Q: What are the starting sequences?

A: The target is the cysteine metabolism repressor from Bacillota: MKISTKGRYAVRFLVDLAEHKKDGFIALKDVAERQNISKKYLEQIVPLLNKSGILKANRGYQGGYMLAKDPKELTICEILKITEGSIAPVSCLDFEPIQCERAEECSTLYIWQGLYKVITDYLDGITIQDVVDREAENSYDNYMI

The starting design is a 68-residue minibinder: GSLPEVDQVLQMQEDLQNRADQNGSLSEELKELLAQMFESLLDRHIDDGMSVEEVAAQAQEIADEYLQ

The two are predicted to dock like this:
Amino acid sequence: MKISTKGRYAVRFLVDLAEHKKDGFIALKDVAERQNISKKYLEQIVPLLNKSGILKANRGYQGGYMLAKDPKELTICEILKITEGSIAPVSCLDFEPIQCERAEECSTLYIWQGLYKVITDYLDGITIQDVVDREAENSYDNYMI
Amino acid sequence: GSLPEVDQVLQMQEDLQNRADQNGSLSEELKELLAQMFESLLDRHIDDGMSVEEVAAQAQEIADEYLQ
């Protein structure tokens, strides 16, 4: 399993919206400049997030965005499922009911189910607000001289 | 890694995806596979430090194999 640039940059985008939530709707241009992310790339990512209902849009799709959910309730697991489609360690865990392509995979499935639970529990334990709070702690440098 | 270089890679992805979408002989399954392959080119540039020229060479190789 590898978290793509799309997933990582989606998290950075949402953190930026949370940090600037007092400003209301945020233009993609402003996020792109602050985060040093291609605006063209944000334009590919935002539709995924908007379709899932975690964003509000103003004056059509590209006028500006804000979080539709409290950043304390928006988990990393939720975001990565939107951008990655699946965060399961093996493909048979993407199905309900679970599909095993090989007999040996069925006999070891409990290992991957356990790993999947660990991954999802960990990522569900981290919110966008947690990331905002950590960045605020790290951004102050009282040793400038 | 610079933003102009990222935009170049994104443009390559868009151009290749448009060629694949306009190719009436490709199945929807193959179009989806190609989309994943094109999307990974950005990760190679950003994460693996591949130059724009190296990414373009890989993009051309995929196009030669699947978009002829």

Q: Where do they meet?

A: The binder's first helix lies against target N36, I37, S38, K40 and Y41. Its second meets target T5, K6, R8, Y9 and again Y41. Every structure here, and every gain, loss or tie, is a computed estimate rather than a measurement. Each mutant is compared with its parent, the best design up to that point.

Q: Binder E39, in the second helix, forms a salt bridge with target K6. Does E39V compromise binding?

A: Yes, the prediction is worse, with no reliable docked arrangement. Valine is probably too short and nonpolar to engage this spot.

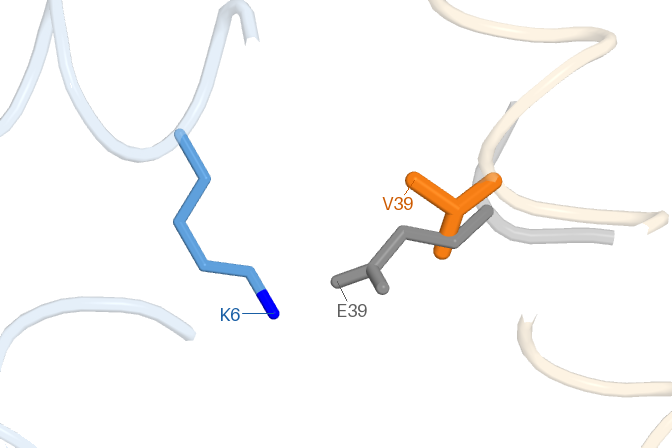
E39V overlaid on the parent's pose near target K6, with the old side chain gray, the new one orange and target residues blue. Only one of the repeated predictions is pictured each time, with dashes for its possible hydrogen bonds; the text counts only contacts that most of the models share.

Q: Binder E32, in the same helix, has no lasting target contact. How would you characterise E32R?

A: Predicted binding is essentially unchanged, so the parent stays. Binder L3 picks up target S38, but R32 remains out of contact, which may explain why reversing the charge matters little.

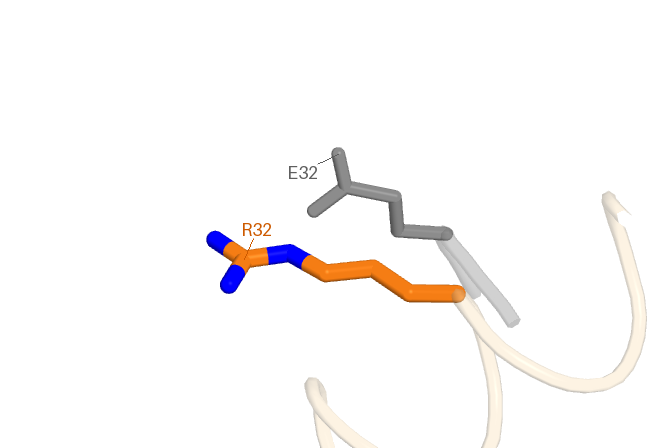
E32R, with no target residue near enough to draw.

Q: Binder E14 pairs with target K40, and binder L42 rests against target Y41. Should I worry about E14D with L42Q?

A: Yes, binding is predicted to worsen, and the docking becomes uncertain. A shorter acid may miss the lysine, or glutamine may cover the ring poorly; the pair doesn't separate these effects.

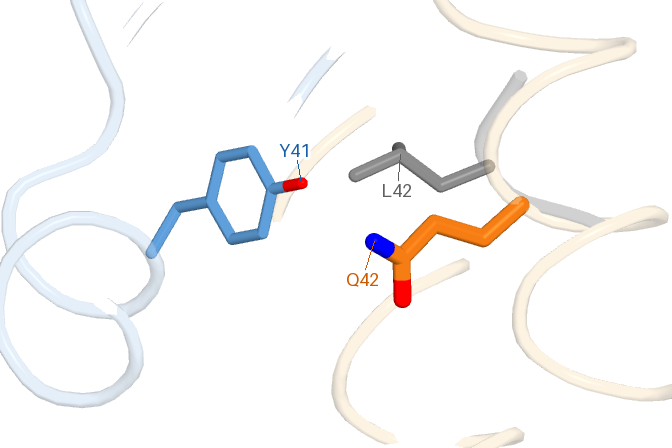
L42Q overlaid on the parent's pose beside target Y41.

Q: Binder L10, in the first helix, nestles against target K40 and Y41. Would L10D bind less well?

A: Yes, in the predictions, which settle on no convincing complex. Aspartate probably cannot replace leucine's nonpolar contact with the ring and the lysine's carbon chain.

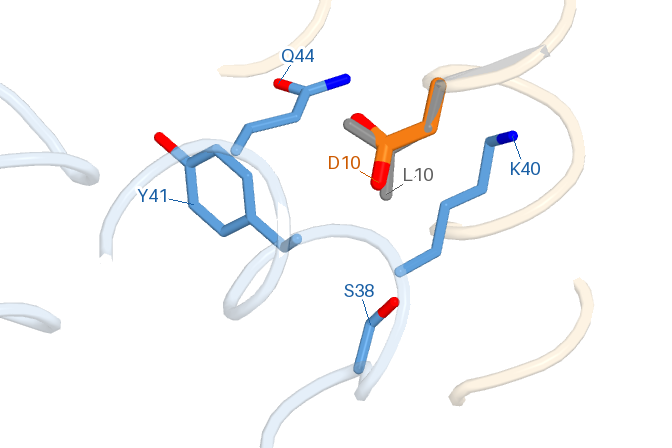
L10D overlaid on the parent's pose near target S38, K40, Y41 and Q44.

Q: Is L10M, at that same contact, a stronger or weaker candidate?

A: Weaker, by prediction, again without a dependable pose. Methionine is also hydrophobic, so leucine's branched shape seems to matter.

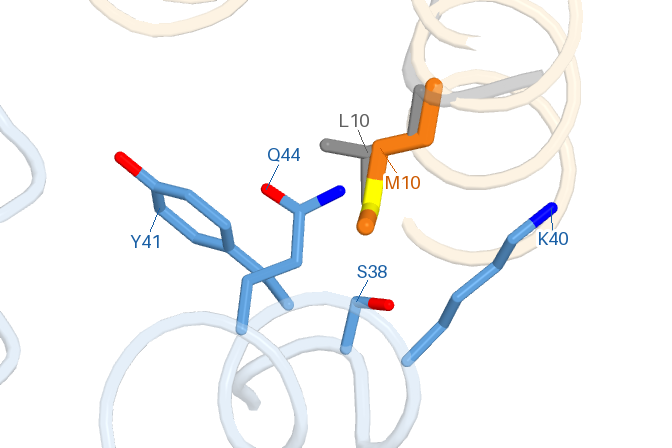
L10M with target S38, K40, Y41 and Q44.

Q: Binder D7 hydrogen-bonds to target S38, while binder L42 contacts target Y41. Does D7L with L42F compromise binding?

A: Yes, it is predicted to, leaving the binder's placement unclear. Leucine cannot make that side-chain hydrogen bond and phenylalanine may crowd the tyrosine, but neither can be blamed alone.

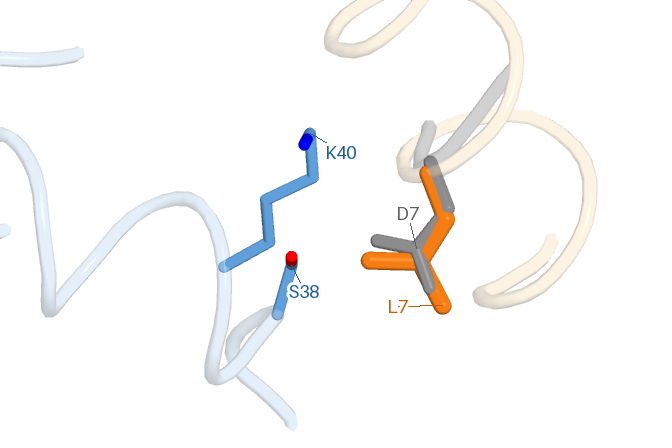
D7L overlaid on the parent's pose near target S38 and K40.

Q: What about L10Q, replacing the leucine against target K40 and Y41?

A: Predicted binding is impaired, and no trustworthy pose emerges. Charged, neutral polar and flexible hydrophobic replacements all lose, suggesting a need for both leucine's shape and its greasiness.

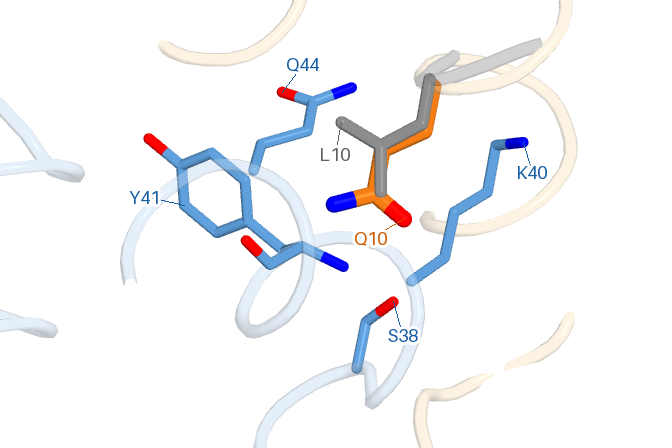
L10Q overlaid on the parent's pose near target S38, K40, Y41 and Q44.

Q: Binder L3, early in the first helix, leans on target N36 and I37. Might L3K wreck binding?

A: It is predicted to weaken it, and the docking is unresolved. A charged tip probably suits the isoleucine's nonpolar surface poorly.

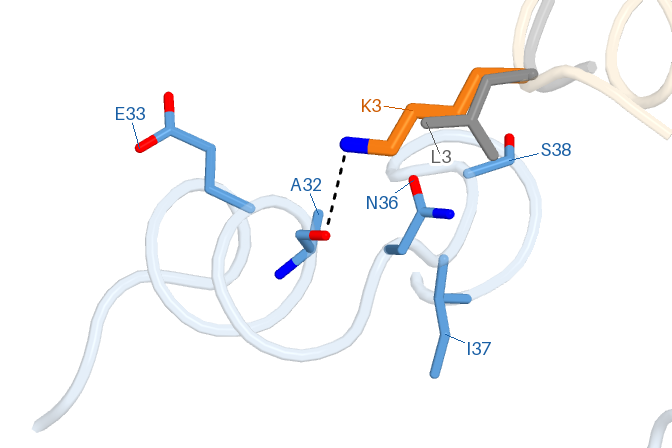
L3K with target A32, E33, N36, I37 and S38.

Q: Binder Q36, in the second helix, makes no consistent target contact. Would Q36D bind less well?

A: No, it is predicted to bind better and becomes the parent. D36 stays out of contact too. Binder D43 now presses against target T5, while binder E39 lies near the similarly charged target E84. These contacts don't clearly explain the gain.

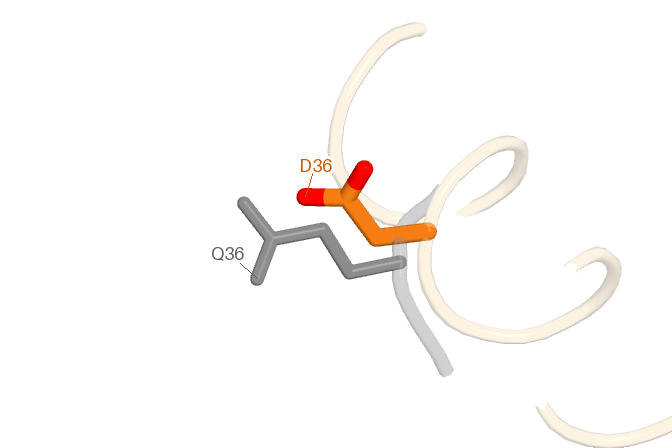
Q36D, with no target residue close enough to show.

Q: Is L3R, replacing the leucine on target N36 and I37, stronger or weaker?

A: Much weaker, the predictions say, with no credible pose. Like lysine, arginine puts a long, charged side chain where compact nonpolar contact seems preferred.

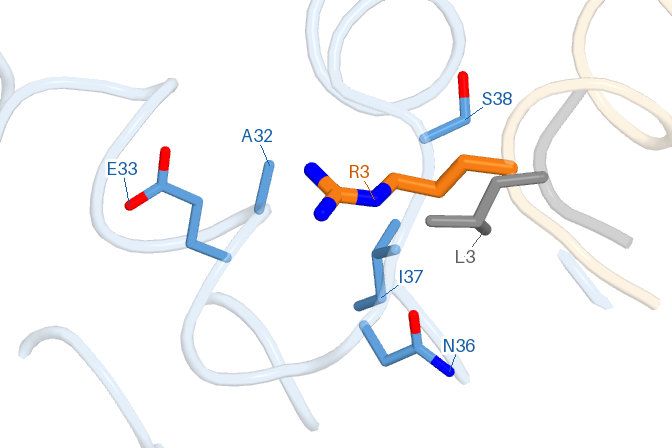
L3R with target A32, E33, N36, I37 and S38.

Q: Binder E39 now pairs with target K6 but also sits near target E84. Does E39Q compromise binding?

A: No, it's a predicted improvement and is carried forward. Q39 fits against target S4 and K6 and hydrogen-bonds to target Y41. Glutamine keeps the length and polarity that valine lacks, can donate hydrogen bonds, and presumably avoids repulsion from E84.

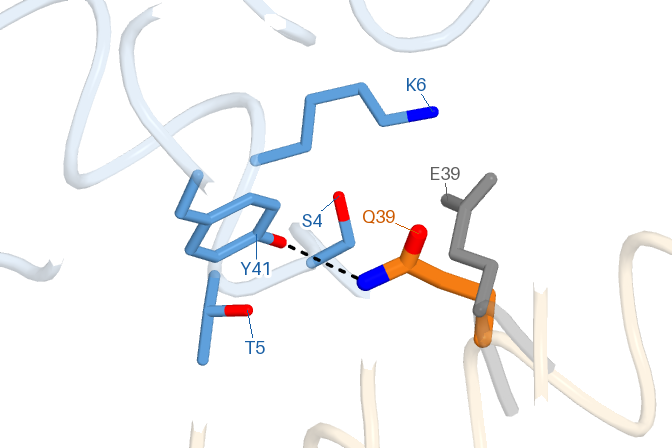
E39Q with target S4, T5, K6 and Y41.

Q: Binder Q11, in the first helix, hydrogen-bonds to target K40. How would you characterise Q11D?

A: Predicted binding improves, making this the parent. D11 forms a salt bridge with K40, so charge attraction probably adds to what the neutral amide offered.

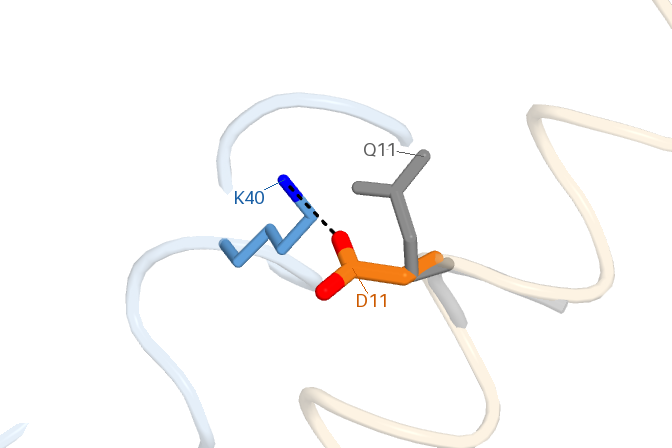
Q11D with target K40.

Q: Binder L42 still lies against target Y41. Should L42A worry me?

A: Yes, predicted binding falls sharply. A42 no longer holds contact with the target. Binder I46 now meets Y41 and binder D47 hydrogen-bonds to target T5, but binder Q39 loses its packing on target S4 and K6, as does binder D7 on target K40. Leucine's bulk apparently helps seat both helices.

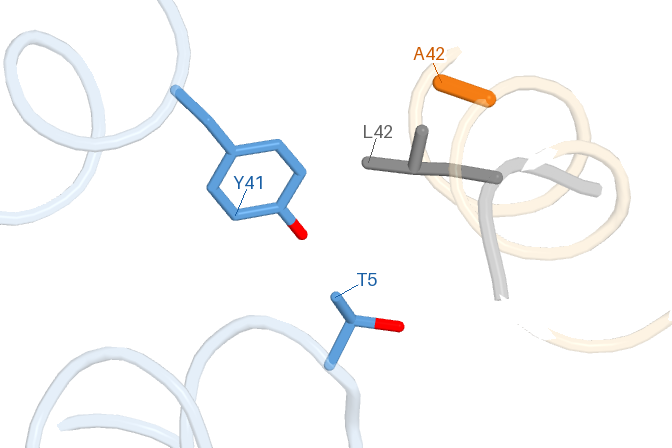
L42A with target T5 and Y41.

Q: In this parent, binder Q39 contacts target S4 and hydrogen-bonds to target T5, K6 and Y41. Would reverting it, Q39E, bind less well?

A: Yes, far less well in the predictions. The K6 salt bridge returns, but the other contacts go. Binder Q13 also loses a hydrogen bond to target Q44, and binder D7 its packing on target K40. Several neutral contacts seem to outweigh one charge pair.

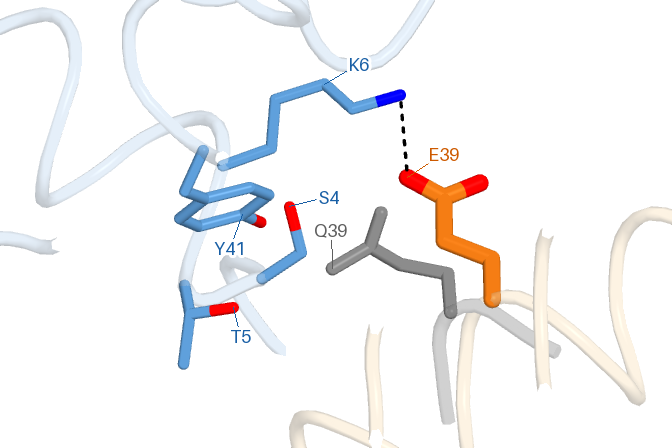
Q39E with target S4, T5, K6 and Y41.

Q: Binder V6, in the first helix, only grazes target S38. Is V6F stronger or weaker?

A: Much weaker, by prediction. F6 lies against target S38 and Y41, and binder E14 gains a hydrogen bond to target Q44. However, binder L3, D7 and I46 lose packing on target I37, K40 and Y9, respectively. The ring may wedge the binder out of position.

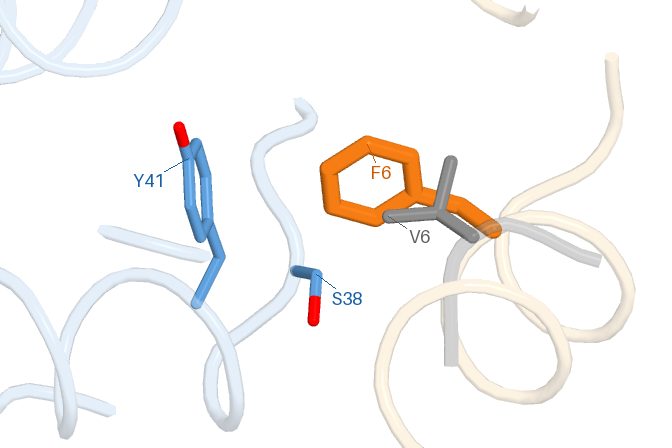
V6F with target S38 and Y41.

Q: Does L3S, at the contact with target N36 and I37, compromise binding?

A: Yes, the predicted loss is large. S3 merely brushes N36, I37 and S38, although binder V6 moves against S38. Serine is probably too small and polar; like lysine and arginine, it lacks leucine's nonpolar end.

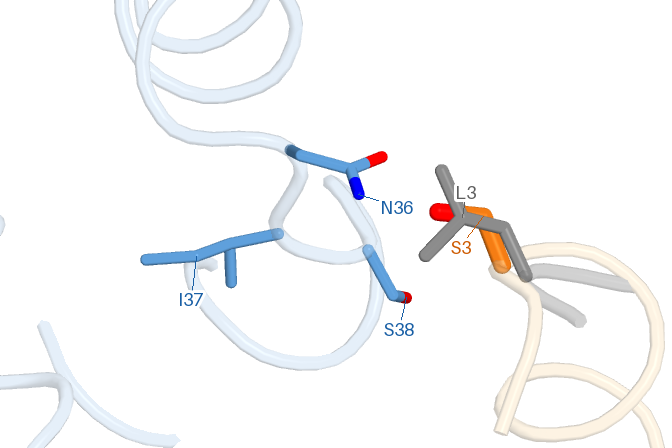
L3S with target N36, I37 and S38.

Q: Binder D47, in the second helix, forms a salt bridge with target R8. How does D47R fare?

A: Predicted binding is severely impaired, and the complex loses any well-defined pose. Arginine facing arginine likely turns attraction into repulsion.

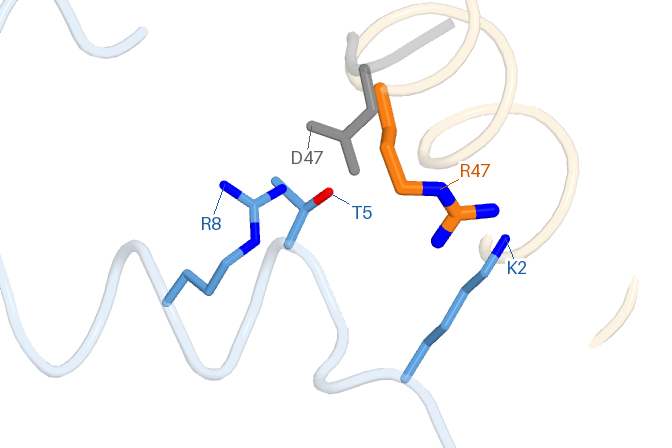
D47R with target K2, T5 and R8.

Q: Binder E28 and S40, both in the second helix, have no persistent target contacts. Should I worry about E28P with S40D?

A: No, binding is predicted to improve, and both are kept. D40 forms a salt bridge with target K2, while P28 stays out of contact. The new charge pair may help, and proline can suit the start of a helix, but neither substitution is tested alone.

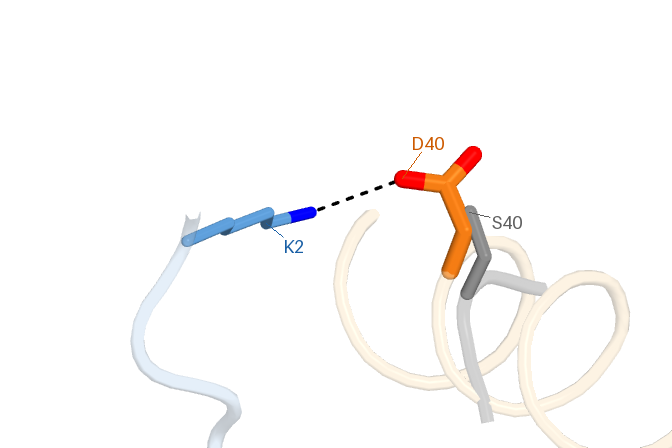
S40D with target K2.

Q: Binder E29, early in that helix, also lacks a regular target contact. Would E29F bind less well?

A: Yes, predicted binding drops, so the parent stays. F29 makes no lasting contact either, and the interface offers no explanation.

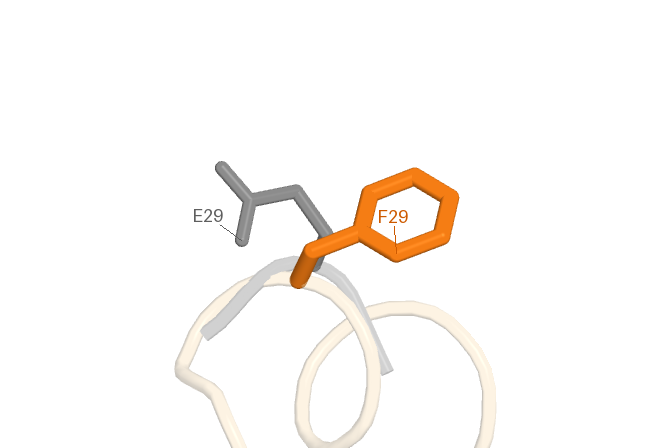
E29F, with no target residue within drawing range.

Q: Which design is best overall?

A: The one carrying Q11D, E28P, Q36D, E39Q and S40D. It is predicted to bind far better than the start, with a confidently modelled interface.

Its sequence is: GSLPEVDQVLDMQEDLQNRADQNGSLSPELKELLADMFQDLLDRHIDDGMSVEEVAAQAQEIADEYLQ

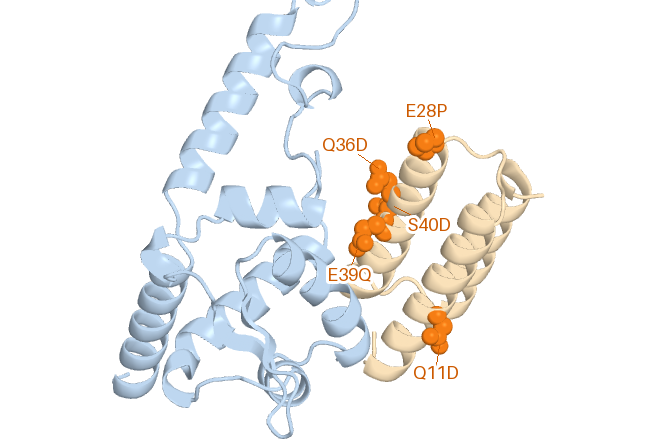
The whole final complex, with the target pale blue, the binder pale orange and side chains that differ from the start as orange spheres.

Q: What does this target want from a binder?

A: The predictions favor leucines at binder positions 3, 10 and 42: the first against target N36, I37 and S38, the others against target Y41. They favor acids facing the surrounding positive charges, with binder D11 and E14 at target K40, binder D47 at target R8, and probably binder D40 at target K2. Binder position 39 does best with neutral glutamine, even beside target K6.

The modelled interface also uses hydrogen bonds from binder D7, Q13 and D43 to target S38, Q44 and T5, respectively, and binder I46 against target T5 and Y9, though none of these is tested alone.

The predictions argue against shrinking the leucines or making them polar, and against methionine at binder position 10, a bulky ring at 6, valine or glutamate at 39, phenylalanine at 29 and a positive charge at 47.